# Mutating a nanobody against a DUF4936 family protein

The target is a DUF4936 family protein from Pseudomonadota.

Target sequence: MTDLYVYYRVARPRLTEARAAAAAVLDTMAASSGVTGTLHQRADDALTWMEVYRNIPDADPFLVTLDAAVDAAGLMACLDGERHVERFILCA

Starting nanobody, numbered sequentially along the chain: QVKLQESGGGLVQPGESLTLSCAVSVRVFSAYFSGWYRQAPGKQREMVASILRKGELAYLDSVKGRFTVSRDNTKNTVKLQMNSLKPEDTAIYYCNALNSEDGIPKLYWGQGTQVTVSS

Every structure and effect on binding described here comes from computation, not experiment.

## CDR1 and CDR2

The nanobody's Tyr32, in CDR1, rests against target Asp71 and Ala72. How does Tyr32Leu compare with the starting design, which serves as the reference?

Result: The mutant is predicted to bind far more weakly, and no reliable binding pose emerges. Leucine may be a poor substitute for the broad aromatic ring here, though the lack of a pose leaves that uncertain.

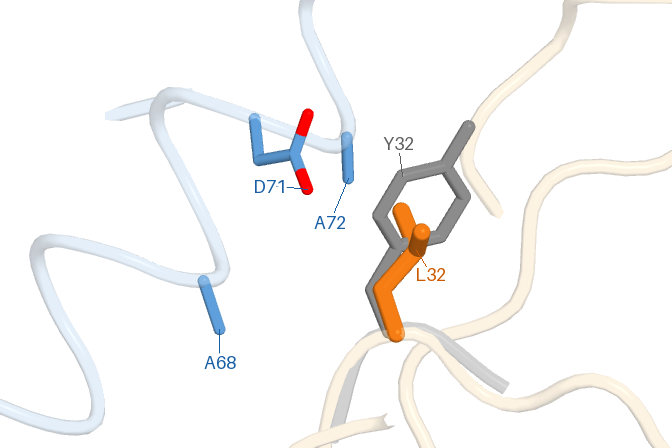
Tyr32Leu laid onto the reference pose, with the old side chain gray, the new one orange and target Ala68, Asp71 and Ala72 blue. Only one of the repeated predictions is pictured each time, with dashes for its possible hydrogen bonds; the text goes by what most predictions agree on, which may be fewer bonds.

Glu56, in the nanobody's CDR2, has no consistent contact with the target. What happens when Glu56Arg reverses its charge?

Result: Predicted affinity rises, and this mutant becomes the reference. Arg56 lies against target Val64 and forms a salt bridge with target Asp67. A positive side chain plausibly suits this acidic neighborhood better than a negative one.

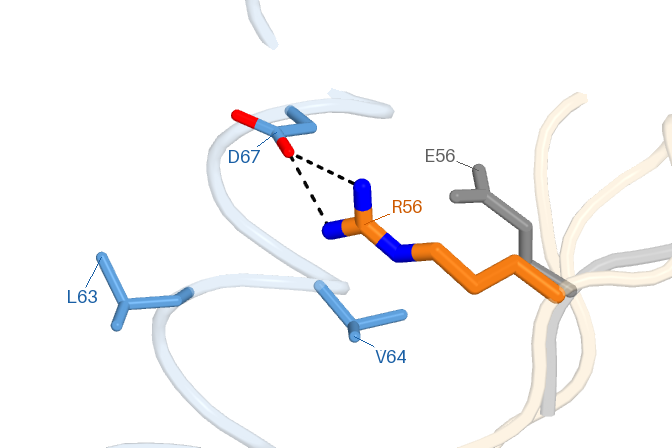
Glu56Arg beside target Leu63, Val64 and Asp67.

Back in CDR1, Phe33 covers target Thr65 and Ala68. What does Phe33Thr do?

Result: It underperforms badly in silico, and the complex cannot be modelled with confidence. Threonine's polar, branched side chain may fit poorly here, but this mutant cannot separate that from the loss of the ring.

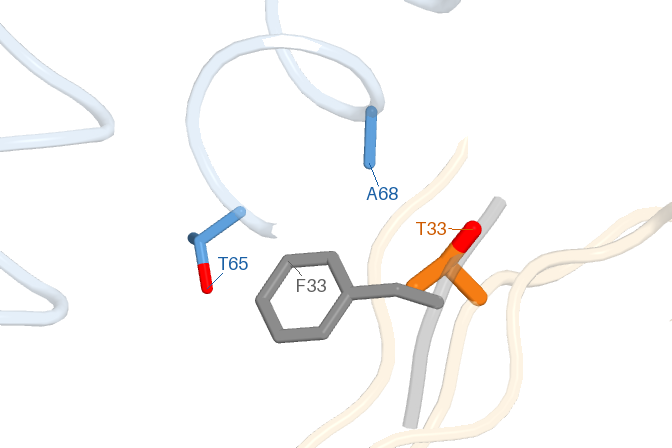
Phe33Thr with target Thr65 and Ala68.

The nanobody's Arg56 touches target Val64 and pairs with target Asp67. How does Arg56Val fare?

Result: Predicted affinity is essentially unchanged, so arginine stays. Val56 makes no lasting target contact. Since the salt bridge proves dispensable, the earlier gain may owe more to removing glutamate's negative charge than to forming an ion pair.

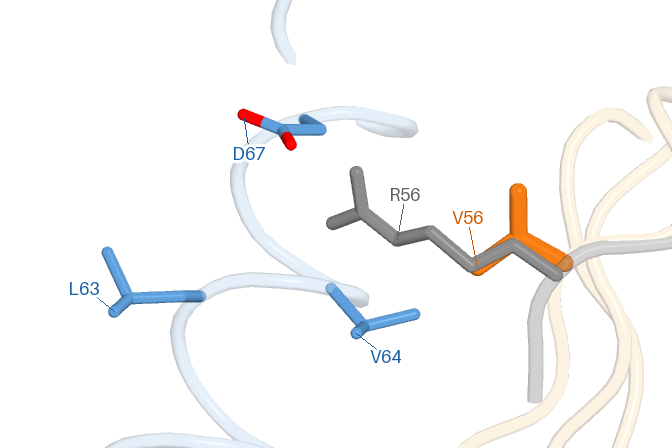
Arg56Val near target Leu63, Val64 and Asp67.

Ala58, also in CDR2, sits against target Pro61 and Val64. What follows from enlarging it with Ala58Leu?

Result: Predicted affinity falls sharply. Leu58 keeps the contact with target Val64 but not Pro61. The nanobody's Met47, Leu52 and Arg56 also lose their respective contacts with target Thr65, Ala68 and Asp67. The bulkier side chain probably props the two surfaces apart.

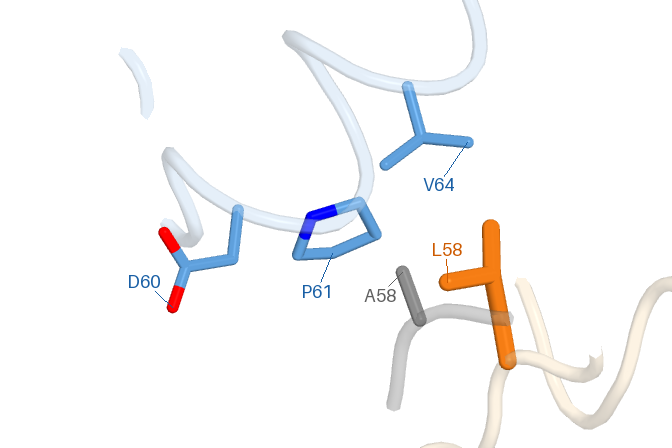
Ala58Leu with target Asp60, Pro61 and Val64.

Its CDR2 neighbor Leu57 only grazes target Val64. Does Leu57Thr make a difference?

Result: The mutant outperforms the reference in silico and replaces it. Thr57 is just as peripheral, but the nanobody's Ser50 gains a hydrogen bond to target Thr65, and its Ala58 now meets target Asp60. The benefit looks indirect, perhaps because threonine, which favors β-strands, helps seat CDR2.

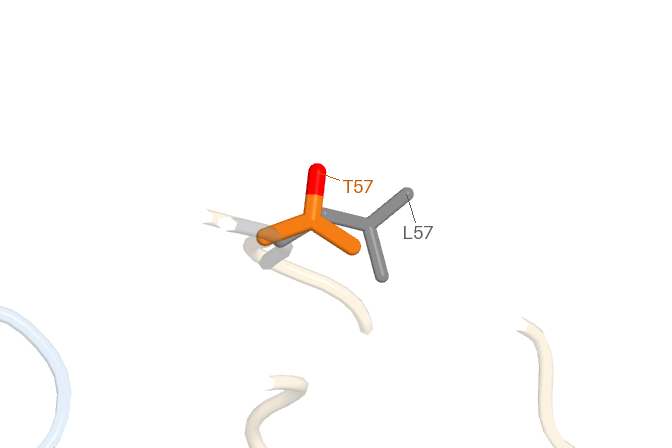
Close-up of Leu57Thr, with no target residue near enough to draw.

## Across the three loops

In CDR3, Ser100 touches target Ala72 and hydrogen-bonds to its backbone. What happens when Ser100Val removes the hydroxyl?

Result: The mutant performs about as well in silico and is not adopted. Val100 still touches target Ala72, but the hydrogen bond is gone, as is the contact between nanobody Leu98 and target Ala69. This reference appears able to spare both.

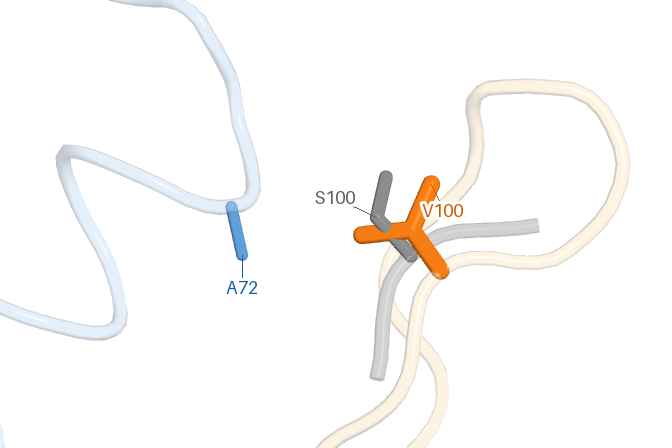
Ser100Val next to target Ala72.

Phe29, in CDR1, makes no regular contact with the target. How does Phe29Asp compare?

Result: It is predicted to bind more weakly. Asp29 does not engage the target either, yet the nanobody's Ser50, Leu52 and Ala58 lose their respective contacts with target Thr65, Ala68 and Asp60. Phenylalanine at this position often anchors CDR1 in the fold, so a charge may unsettle the binding face.

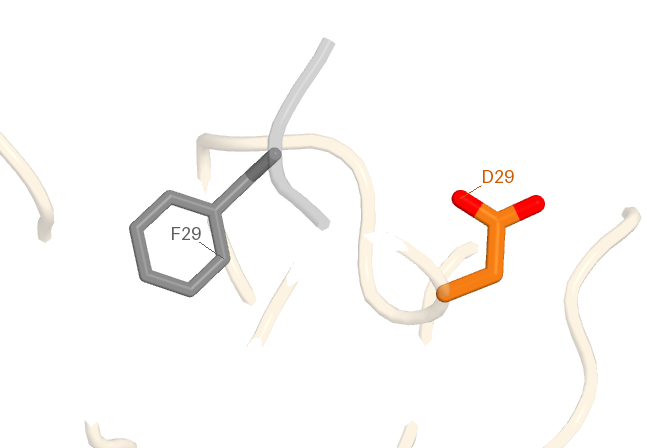
Phe29Asp, with the reference laid onto the mutant's pose and no target residue close enough to show.

Tyr59, in CDR2, brushes target Asp60 and Pro61. What is the effect of Tyr59Leu?

Result: Predicted affinity holds level, and tyrosine is kept. Leu59 makes the same faint contacts. The nanobody's Ser50 gains packing and a backbone hydrogen bond with target Pro61, a reminder that added contacts need not improve a prediction.

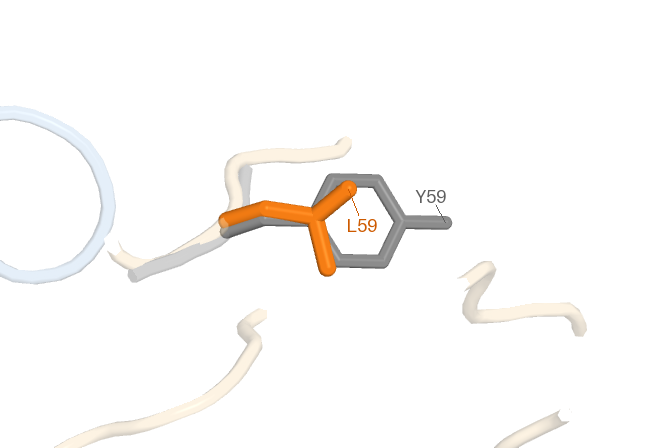
Close-up of Tyr59Leu, with no target residue within drawing range.

The nanobody's Ser100 still hydrogen-bonds to target Ala72. What if Ser100Thr keeps the hydroxyl and adds a methyl group?

Result: The mutant is predicted to bind about as tightly, so serine remains. Thr100 touches target Ala72 without forming the hydrogen bond, and nanobody Asp61 is no longer close to the like-charged target Asp58. As with valine, this reference seems to tolerate a branched side chain here.

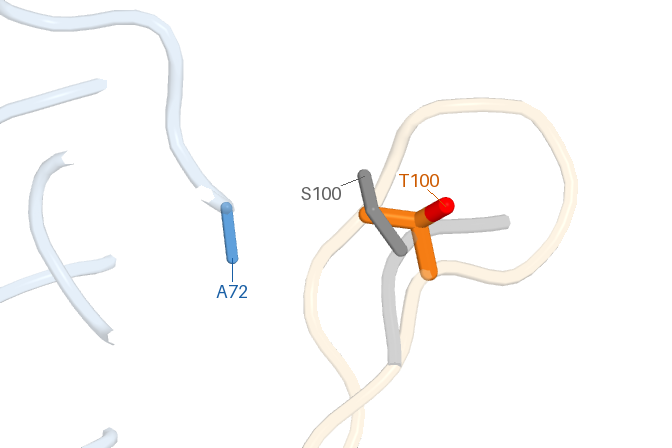
Ser100Thr beside target Ala72.

Phe33 of CDR1 still lies over target Thr65 and Ala68. How does trimming it with Phe33Ala turn out?

Result: Predicted affinity rises, making this the new reference. Ala33 only skims target Ala68. The nanobody's Ser50 gains packing and a backbone hydrogen bond with target Pro61, and its Asp61 meets target Asp58. Meanwhile, nanobody Tyr32 leaves target Asp71 and Ala72, and nanobody Leu98 leaves Ala72.

Removing the ring may let CDR2 settle closer. Threonine's poor showing then probably reflects its branching or polarity, although it was tried before Leu57Thr was in place.

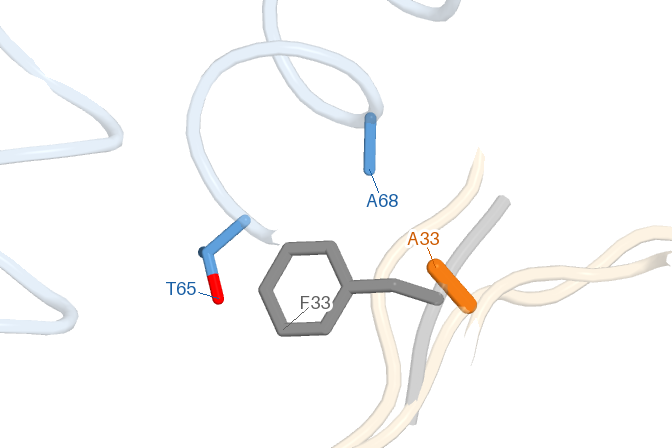
Phe33Ala with target Thr65 and Ala68.

## CDR3 and the surrounding loops

With Ala33 in the nanobody, Ser100 keeps its packing and hydrogen bond with target Ala72. What does Ser100Val do in this setting?

Result: The mutant is predicted to bind much more weakly and has no dependable pose. Only Phe33Ala separates this test from the earlier neutral one. With nanobody Tyr32 and Leu98 no longer holding target Ala72, the serine's hydrogen bond may have become a necessary anchor.

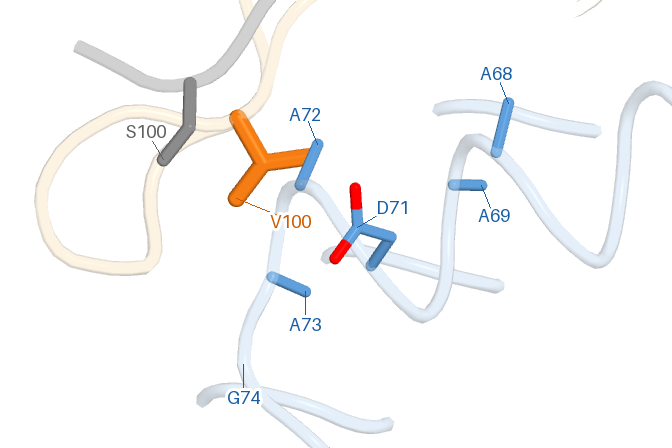
Ser100Val laid onto the reference pose, among target Ala68, Ala69, Asp71, Ala72, Ala73 and Gly74.

Ile104, further along CDR3, has only glancing contact with target Ala72. How does the more polar Ile104Thr fare?

Result: It matches the reference in silico and is not carried forward. Thr104 stays at the fringe, while framework Arg45 gains a hydrogen bond to the backbone of target Ser32. Position 104 seems too peripheral for its polarity to matter much.

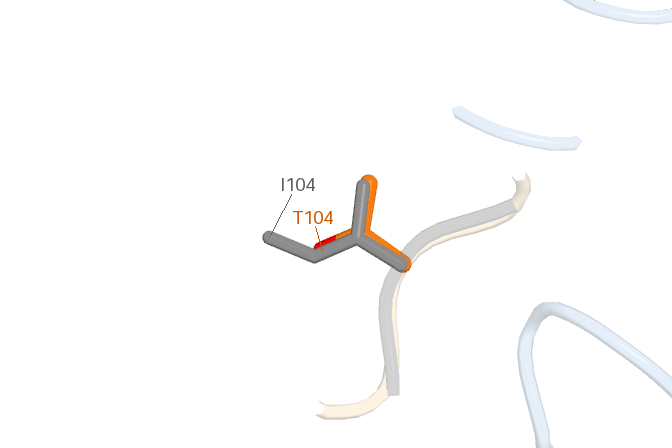
Close-up of Ile104Thr, with no target residue near enough to appear.

Leu98, in CDR3, nestles against target Thr28, Ala68 and Ala69. What comes of swapping it for its isomer with Leu98Ile?

Result: Predicted affinity falls steeply. Ile98 makes only weak contact with target Thr28, Thr65, Ala68 and Ala72, and nanobody Asp61 parts from target Asp58. Isoleucine branches nearer the backbone, so it probably cannot fill the space between the target's helices as leucine does.

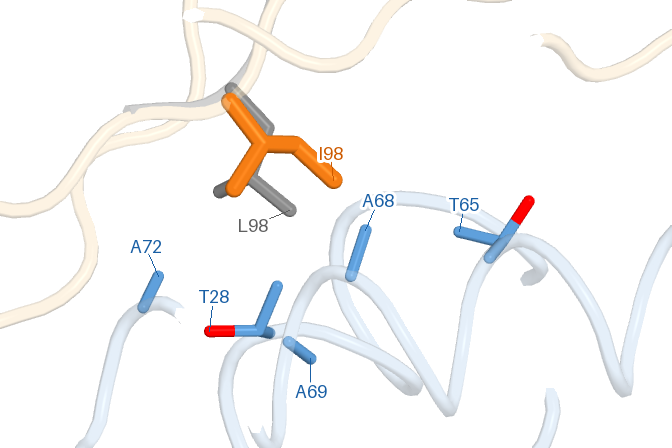
Leu98Ile among target Thr28, Thr65, Ala68, Ala69 and Ala72.

In CDR2, Ala58 now presses on target Asp60, Pro61 and Val64. What happens when Ala58Gly removes its side chain?

Result: The mutant is predicted to bind more tightly and takes over as the reference. Gly58 touches the same target residues only lightly. Together with the leucine result, this suggests a spot so tight that even a methyl group gets in the way.

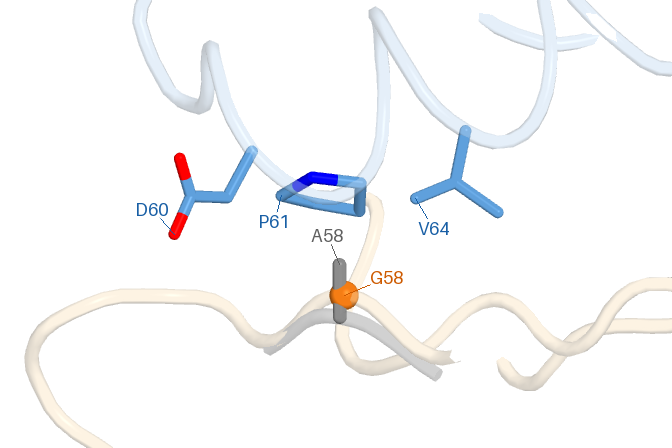
Ala58Gly with target Asp60, Pro61 and Val64.

Val28, in CDR1, has no stable contact with the target. Does Val28Ile change anything?

Result: Predicted affinity stays about the same, and valine is retained. Ile28 does not engage the target either, so the extra carbon presumably has little to act on.

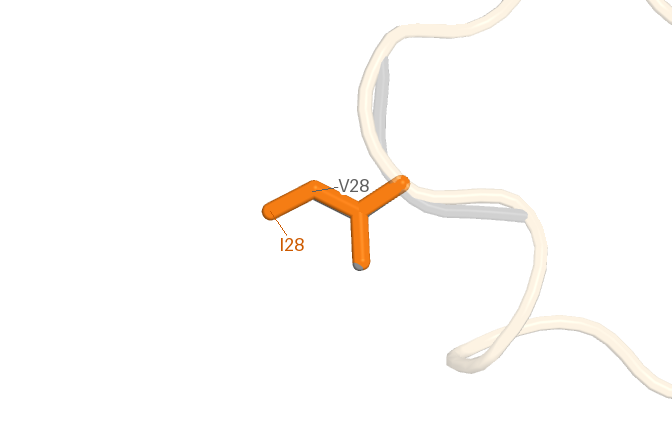
Close-up of Val28Ile, with no target residue close enough to draw.

In the Gly58 reference, the nanobody's Ser100 still touches target Ala72 and bonds to its backbone. How does Ser100Val compare here?

Result: It underperforms by a wide margin in silico. Val100 contacts target Ala24, Ala72 and Ala73, but the hydrogen bond disappears and the nanobody shifts. Its Tyr37 trades target Ser32 for a hydrogen bond to Thr65, its Met47 leaves target Ser33 and Pro61 for Val64, and its Leu52 reaches target Asp67. Once Ala33 is present, the serine seems needed to keep the interface aligned.

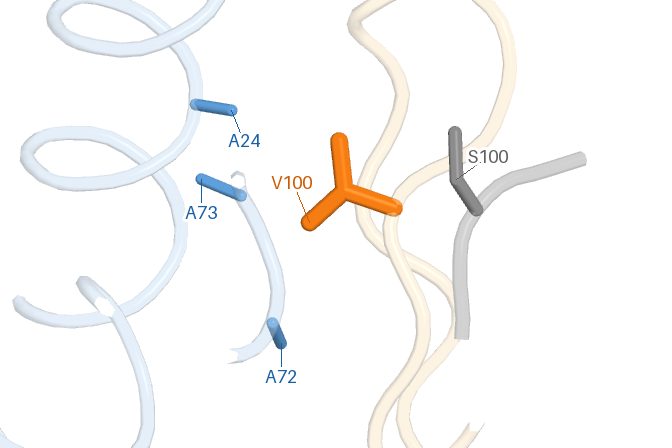
Ser100Val with target Ala24, Ala72 and Ala73, the reference laid onto the mutant's pose.

## The whole interface

The best design carries Phe33Ala, Glu56Arg, Leu57Thr and Ala58Gly. It is predicted to bind far more tightly than the starting nanobody, with a confidently modelled interface.

Its sequence: QVKLQESGGGLVQPGESLTLSCAVSVRVFSAYASGWYRQAPGKQREMVASILRKGRTGYLDSVKGRFTVSRDNTKNTVKLQMNSLKPEDTAIYYCNALNSEDGIPKLYWGQGTQVTVSS

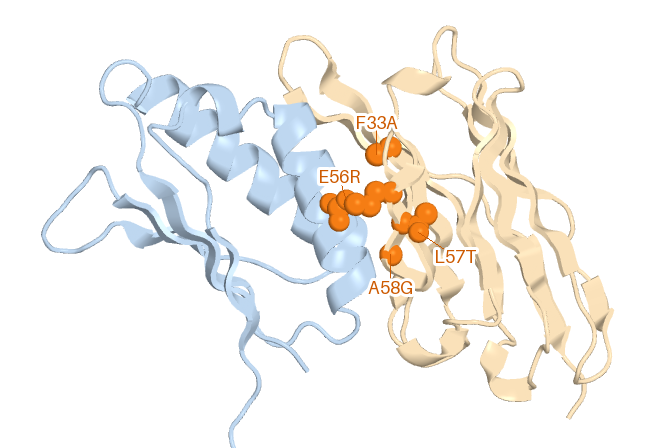
The final complex, with the target pale blue, the nanobody pale orange and the side chains that differ from the start as orange spheres.

The predictions favor a close fit against the target's alanine-rich helices. In CDR3, that means leucine at 98, against target Thr28, Ala68 and Ala69, and serine at 100, bonded to the backbone of target Ala72. In CDR1 and CDR2, they favor alanine at 33, threonine at 57 and glycine at 58. Arginine at 56 pairs with target Asp67, though uncharged valine does about as well.

Other modelled contacts were never tested by mutation. The nanobody's Met47, Ser50 and Leu52 cover the target helix from Pro61 to Ala68, while its Arg53 and Lys64 form salt bridges with target Asp71 and Asp60, respectively. Nanobody Pro105 meets target Ala24, Ala72 and Ala73, and nanobody Tyr37, Arg45, Leu107 and Trp109 gather around target Ser32.

On the nanobody, the predictions argue against bulk at 58, acidic residues at 29 and 56, leucine at 32, threonine at 33, isoleucine at 98 and, once position 33 is alanine, valine at 100.